Side Chains at the Interface of a Minibinder and a MerR Regulator

An arginine projects from a helix of the target, a MerR family transcriptional regulator from Pseudomonadota, and meets backbone, an aspartate and an aromatic ring of a 64-residue minibinder. All structures and binding effects described here are computed, not measured.

Target: MPESSVHGLTIGALAARTGVHLETIRYYERIGLVPLPSRSPAGHRRYDAEAIRRLTFVRRCRELGFPLESIGAMLGLVDRQAVTCSEVQTIVRHHLTEVRAKLADLERLDRALSGMLSACPGDDRPDCPILDALMRPDANGPGC

Starting binder: DERMEEFSDLYYADPDAVLAKFDGEEAEKIAKFFGGSEEGDAFFDSMSPEEQDAFYEMIKAAVA

Co-folded model of the target and the binder:
Amino acid sequence: MPESSVHGLTIGALAARTGVHLETIRYYERIGLVPLPSRSPAGHRRYDAEAIRRLTFVRRCRELGFPLESIGAMLGLVDRQAVTCSEVQTIVRHHLTEVRAKLADLERLDRALSGMLSACPGDDRPDCPILDALMRPDANGPGC
Amino acid sequence: DERMEEFSDLYYADPDAVLAKFDGEEAEKIAKFFGGSEEGDAFFDSMSPEEQDAFYEMIKAAVA
């Protein structure tokens, strides 16, 4: 007998819909990143479309490498209903700076490894320039 | 603090290896916590907010 029009997703259905593990959803709720859900008469968590949107936003930000603290700051701006594009831009620019620093580190590592491979003949000889360079305690260039 | 997400990733990759790092009582709690909608909710909701925080701190301490 369908007399109620109120339906909510279970935590399992929400996890499947958003790609976030069930226990991670509970953790986000405990730390205040997402609101506590409604409860069914049996006490089970129920989630609505707003919960889907908010958790999807969190997941997408995590995929971009935003730390949970930054995601909380962005959601706090949205929740105040006075958010400006400038305020969000500040958070994103800081994260982009962090991402660019990591990219530069990886580019340096790429050049170092490529240089080592250029020095190696790639055969079965007992002398390996790569191992020689890595085993020197303080003989290598700028790291000394 | 992203250590809870890190622990979840480790658990889903190899639950037996993760559980082996804990004593039997702690391992049982962790297994219930990851036990799906009904079991996980029942376990988690049985704890006060302070007990939930202590449980999370135990898990975070295990992430190296």

That arginine is target R26. Each trial mutates the baseline, the best design so far, and mutations carry forward only when they improve on it.

Trial 1 makes M4D/Y12F. Binder M4 rests against target Y27, while Y12 touches target H21 and hydrogen-bonds to E23. The predicted effect on binding: strongly unfavorable. No reliable complex emerges. A charge beside the Y27 ring may be costly, but the two mutations cannot be separated.

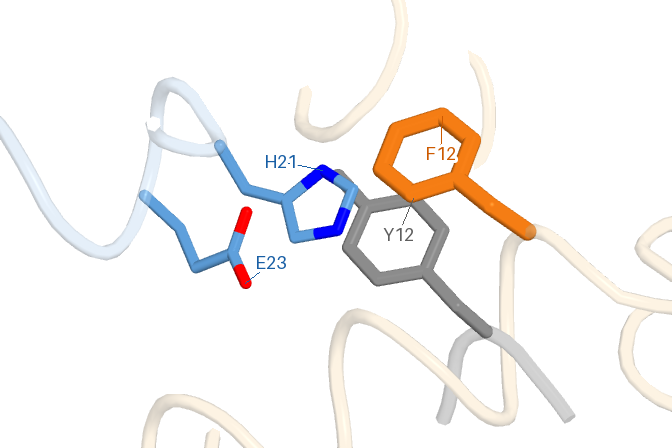
Y12F near target H21 and E23, with the old side chain gray, the new one orange and target residues blue. Here and below, any dashes link polar atoms that lie close in one sampled model; a bond that most other predictions lack is treated as absent in the text.

Trial 2 makes E38S, shortening a glutamate that lies against target H44. With it, the binder is predicted to hold the target far less firmly. Its placement becomes uncertain, which the H44 contact alone hardly explains.

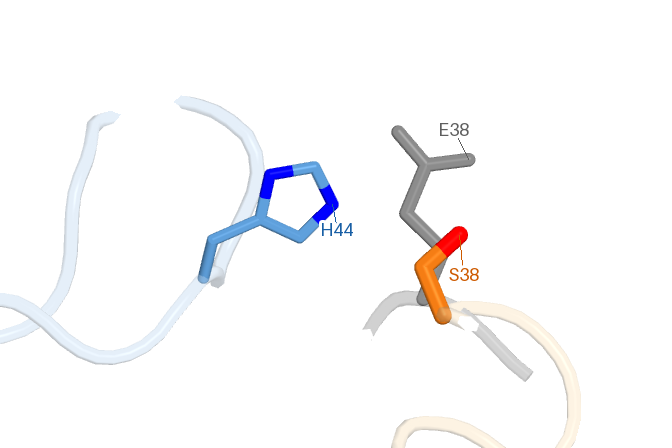
E38S overlaid on the baseline pose, beside target H44.

Trial 3 makes S8T/F34K. Binder S8 hydrogen-bonds to target E23, and F34 presses against the same glutamate. In brief, the prediction is much worse. No dependable pose remains. Lysine could complement E23, but losing the ring may disturb packing, and threonine may share the blame.

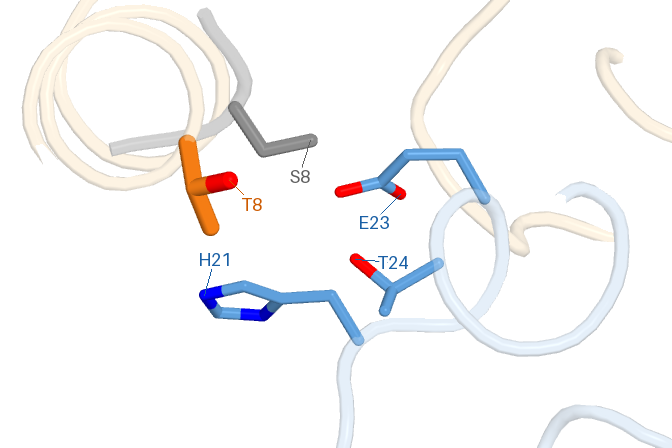
S8T overlaid on the baseline pose, near target H21, E23 and T24.

Trial 4 makes Y12I/S37E. Binder Y12 contacts target H21 and E23, and S37 hydrogen-bonds to the backbone of target G12. The binder's predicted grip is greatly tightened, and this variant becomes the baseline.

Binder I12 still touches H21, although positions 8 and 12 lose their hydrogen bonds to E23. E37 keeps the G12 bond, adds one to target T10 and lies against I11, while binder Y56 gains a bond to the backbone of target Y27. Glutamate's longer reach plausibly helps, but neither mutation is tested alone.

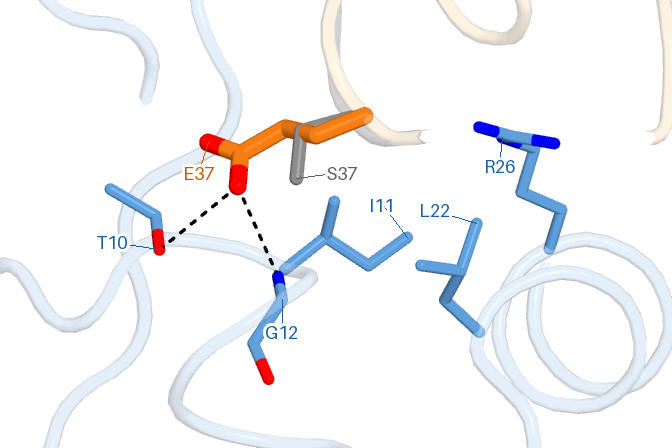
S37E among target T10, I11, G12, L22 and R26.

Trial 5 makes E2I/D45R. Binder E2 touches target P67 and L68 and hydrogen-bonds to the L68 backbone, while D45 forms salt bridges with target R39 and R45. Relative to the baseline, the pair is predicted to strongly disfavor complex formation. The binder finds no clear seat. Repulsion between arginines is a likely cause, though losing E2 may contribute.

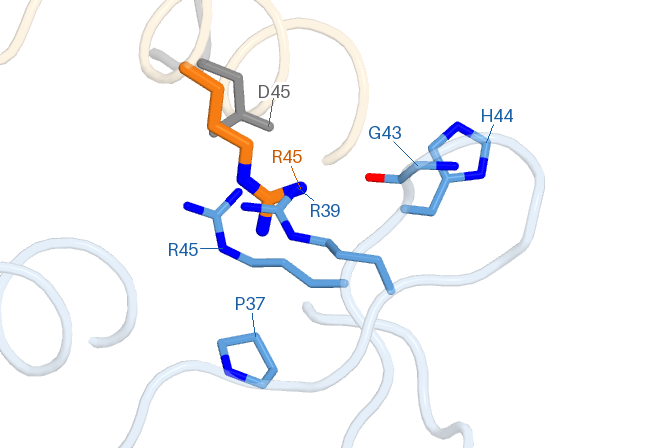
Binder D45R overlaid on the baseline pose, near target R39, H44 and R45.

Trial 6 makes Q52K, replacing a glutamine that lies along target R30 and hydrogen-bonds to it. The computed effect: strongly unfavorable. No convincing complex forms, perhaps because lysine cannot accept a hydrogen bond from arginine and brings a like charge close to it.

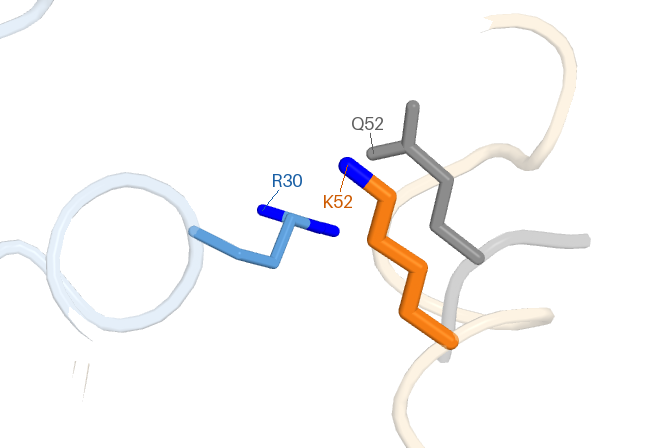
Q52K overlaid on the baseline pose, beside target R30.

Trial 7 makes D45E, lengthening the acid that bridges target R39 and R45. With it, the binder is expected to hold the target less firmly. Glutamate pairs only with R39. Binder Q52 also loses its packing against target R30, and Y56 and K60 lose hydrogen bonds to target Y27. Length seems to matter here as well as charge.

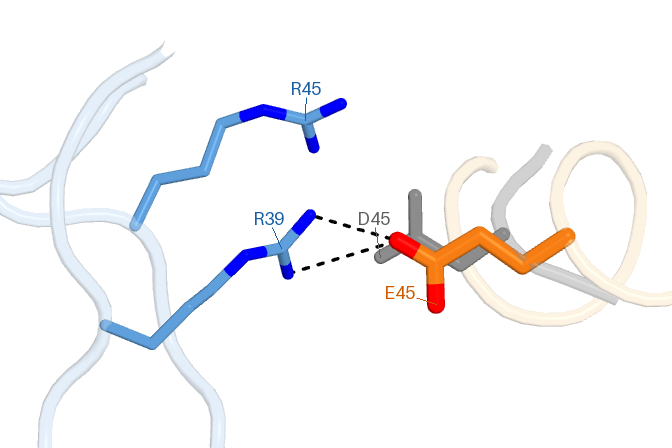
Binder D45E with target R39 and R45.

Trial 8 makes E5L/E37F. Binder E5 hydrogen-bonds to target Y28 and forms a salt bridge with R62, while E37 engages target T10, I11 and G12. Put briefly, predicted binding is much worse. The bound arrangement is unresolved. Neither new side chain can make polar bonds, a plausible cost at either position.

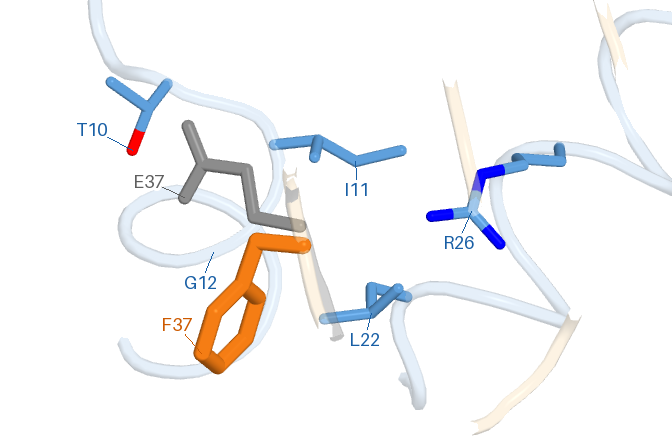
E37F overlaid on the baseline pose, near target T10, I11 and G12.

Trial 9 makes F33N/P49S. The binder's F33 ring touches target E23, and the backbones of F33 and P49 hydrogen-bond to target R26 and R30, respectively. The modelled grip is greatly loosened, and no trustworthy pose results. Backbone bonds need no particular side chain, so the cause may be lost ring packing or lost proline rigidity.

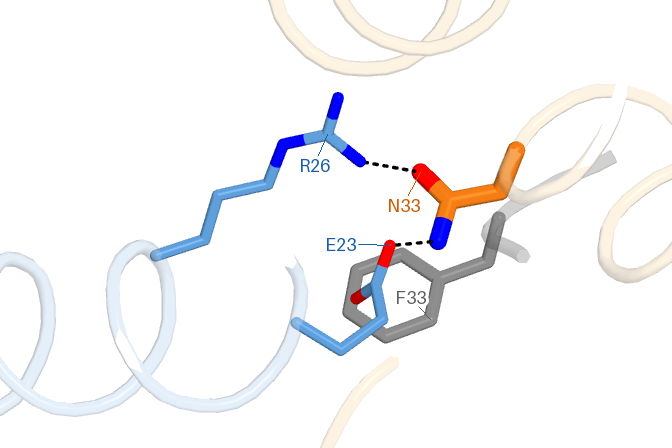
F33N beside target E23 and R26.

Trial 10 makes S8I. In the current baseline, binder S8 only grazes target H21, E23 and T24. The mutation is predicted to favor complex formation, and it joins the baseline. Isoleucine fits against those same residues, although binder K60 loses contact with target Y27. The larger nonpolar side chain probably fills spare room, since even polar residues offer carbon surfaces for packing.

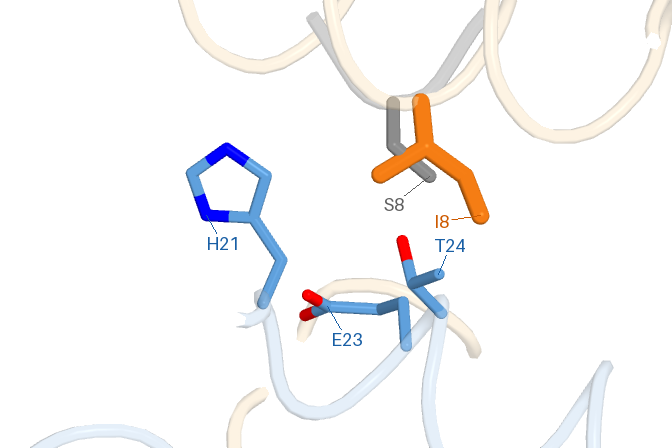
S8I with target H21, E23 and T24.

Trial 11 makes F44I, replacing a ring that rests on target R26. The predicted effect: essentially none, so the baseline stands. Isoleucine also contacts R26, while binder E37 loses its packing against target T10. An aromatic ring appears unnecessary at position 44.

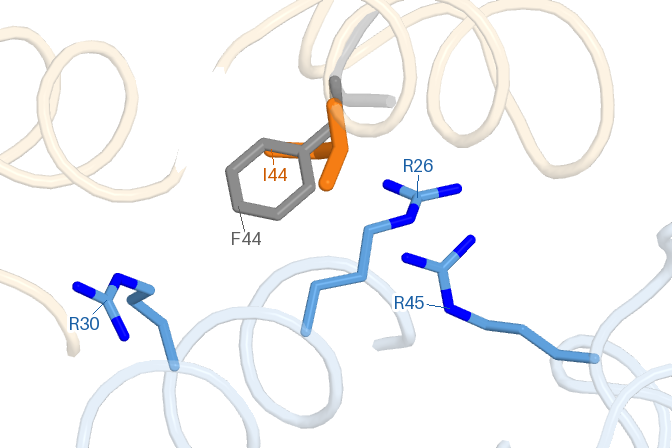
F44I near target R26, R30 and R45.

Trial 12 makes G40V, at a glycine that scarcely reaches target R26. With it, the binder is predicted to hold the target far less firmly. Valine touches R26, but the backbones of binder F33 and G36 lose their hydrogen bonds to that arginine, and E37 no longer rests on target T10. The added bulk probably pushes R26 from its partners, so a new contact can cost more than it earns.

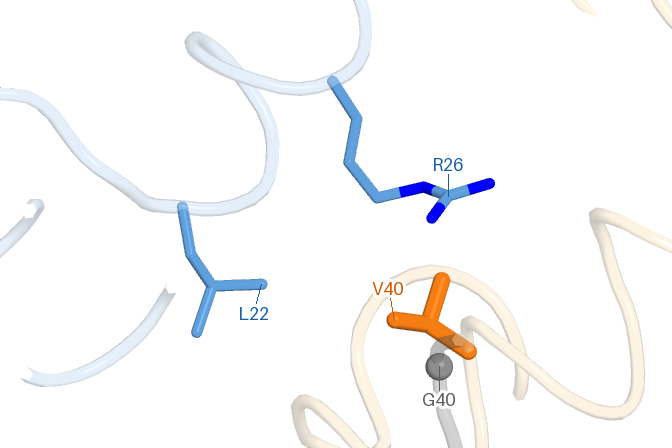
G40V beside target L22 and R26.

Trial 13 makes I8A/Y56I. Binder I8 covers target H21, E23 and T24, and Y56 lies against target Y27 and R30. In short, the computed result is much worse. The binder cannot be placed reliably. Both side chains shrink, which may leave gaps at either patch.

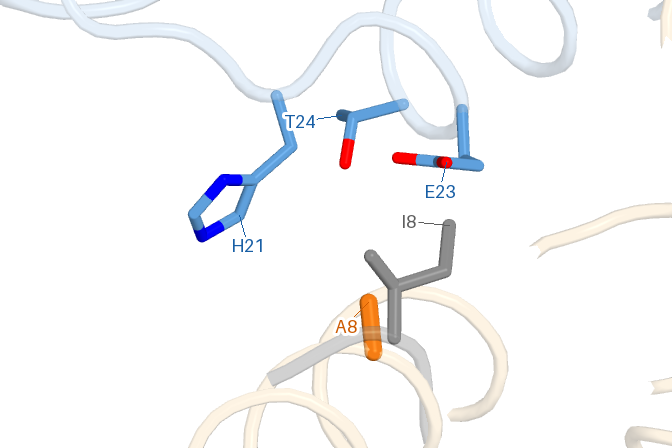
I8A overlaid on the baseline pose, near target H21, E23 and T24.

Trial 14 makes I12P/F33Q. Binder I12 touches target H21, while F33 meets target E23 with its ring and R26 with its backbone. The predicted grip is greatly loosened, leaving no well-defined complex. Proline may break the first helix, and glutamine may replace the ring poorly, but their shares are unknown.

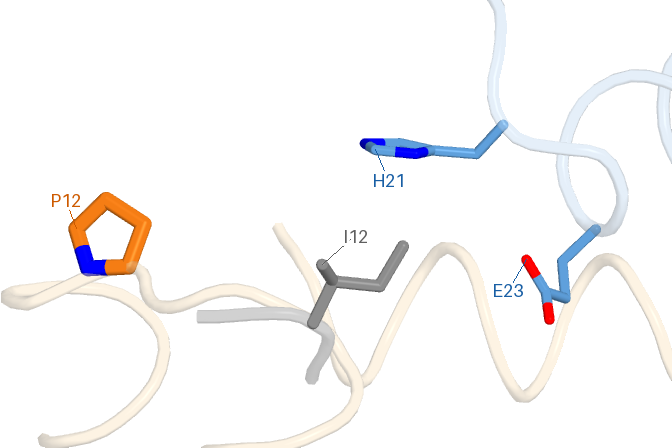
I12P near target H21 and E23.

Trial 15 makes F34L, changing a ring that presses on target E23. Relative to the baseline, it is predicted to strongly disfavor complex formation. Leucine still touches E23. Binder E37 loses its packing against target T10, but that also happens with the neutral F44I, so the contacts do not explain this result.

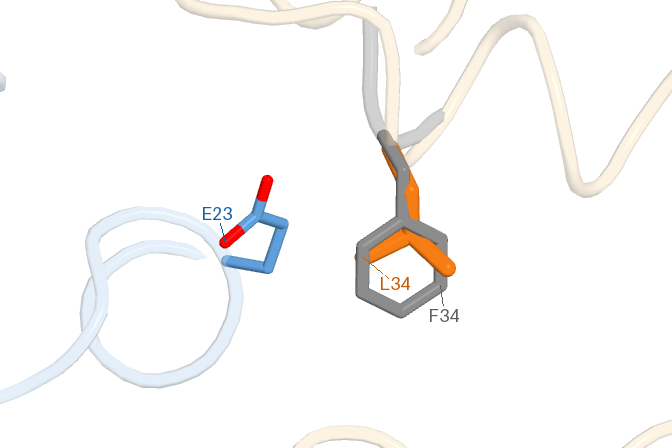
F34L beside target E23.

Trial 16 makes D41P, replacing an aspartate that forms salt bridges with target R26 and R45. The expected effect on binding: strongly unfavorable. No credible pose is found. Proline removes the charge and may distort the binder's fourth helix, and either could account for the loss.

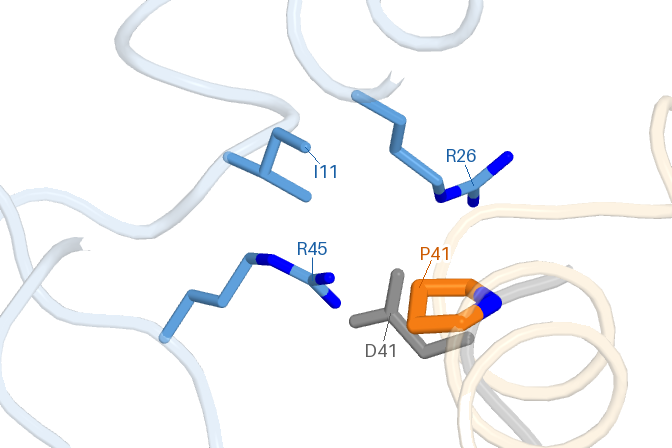
D41P overlaid on the baseline pose, near target I11, R26 and R45.

The best design is that of trial 10, carrying S8I/Y12I/S37E. Its interface is modelled with confidence, and its predicted binding is far better than that of the starting binder.

Final binder: DERMEEFIDLYIADPDAVLAKFDGEEAEKIAKFFGGEEEGDAFFDSMSPEEQDAFYEMIKAAVA

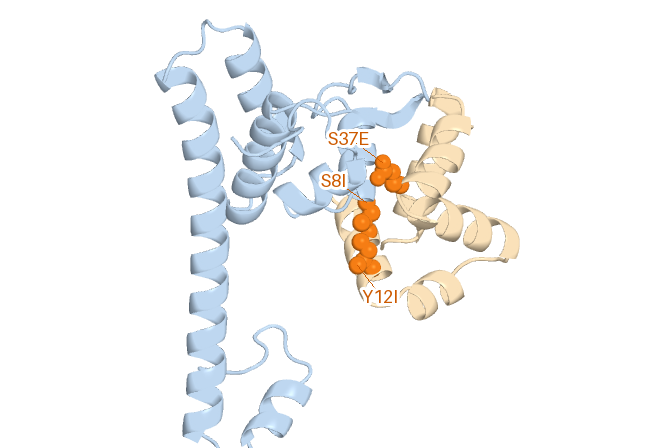
The final complex, with the target pale blue, the binder pale orange and the side chains from S8I/Y12I/S37E as orange spheres.

The predictions favor a binder that meets this target's arginines with acids and hydrogen-bond acceptors. Binder D41 pairs with target R26 and R45, and D45 with target R39 and R45, where aspartate outperforms glutamate. Binder Q52 and the untested D53 face target R30, and E5 faces target R62. They also favor isoleucine at position 8 against target H21, E23 and T24 and, as a pair, isoleucine at 12 with glutamate at 37, the latter reaching target T10 through G12.

Rings are best kept at binder positions 33, 34 and 56, although only F34 is tested alone, and position 44 accepts isoleucine. The predictions argue against positive charges facing the arginines, prolines introduced within helices, serine in place of binder E38, and bulk at binder G40, where target R26 appears to need room to reach the binder's backbone.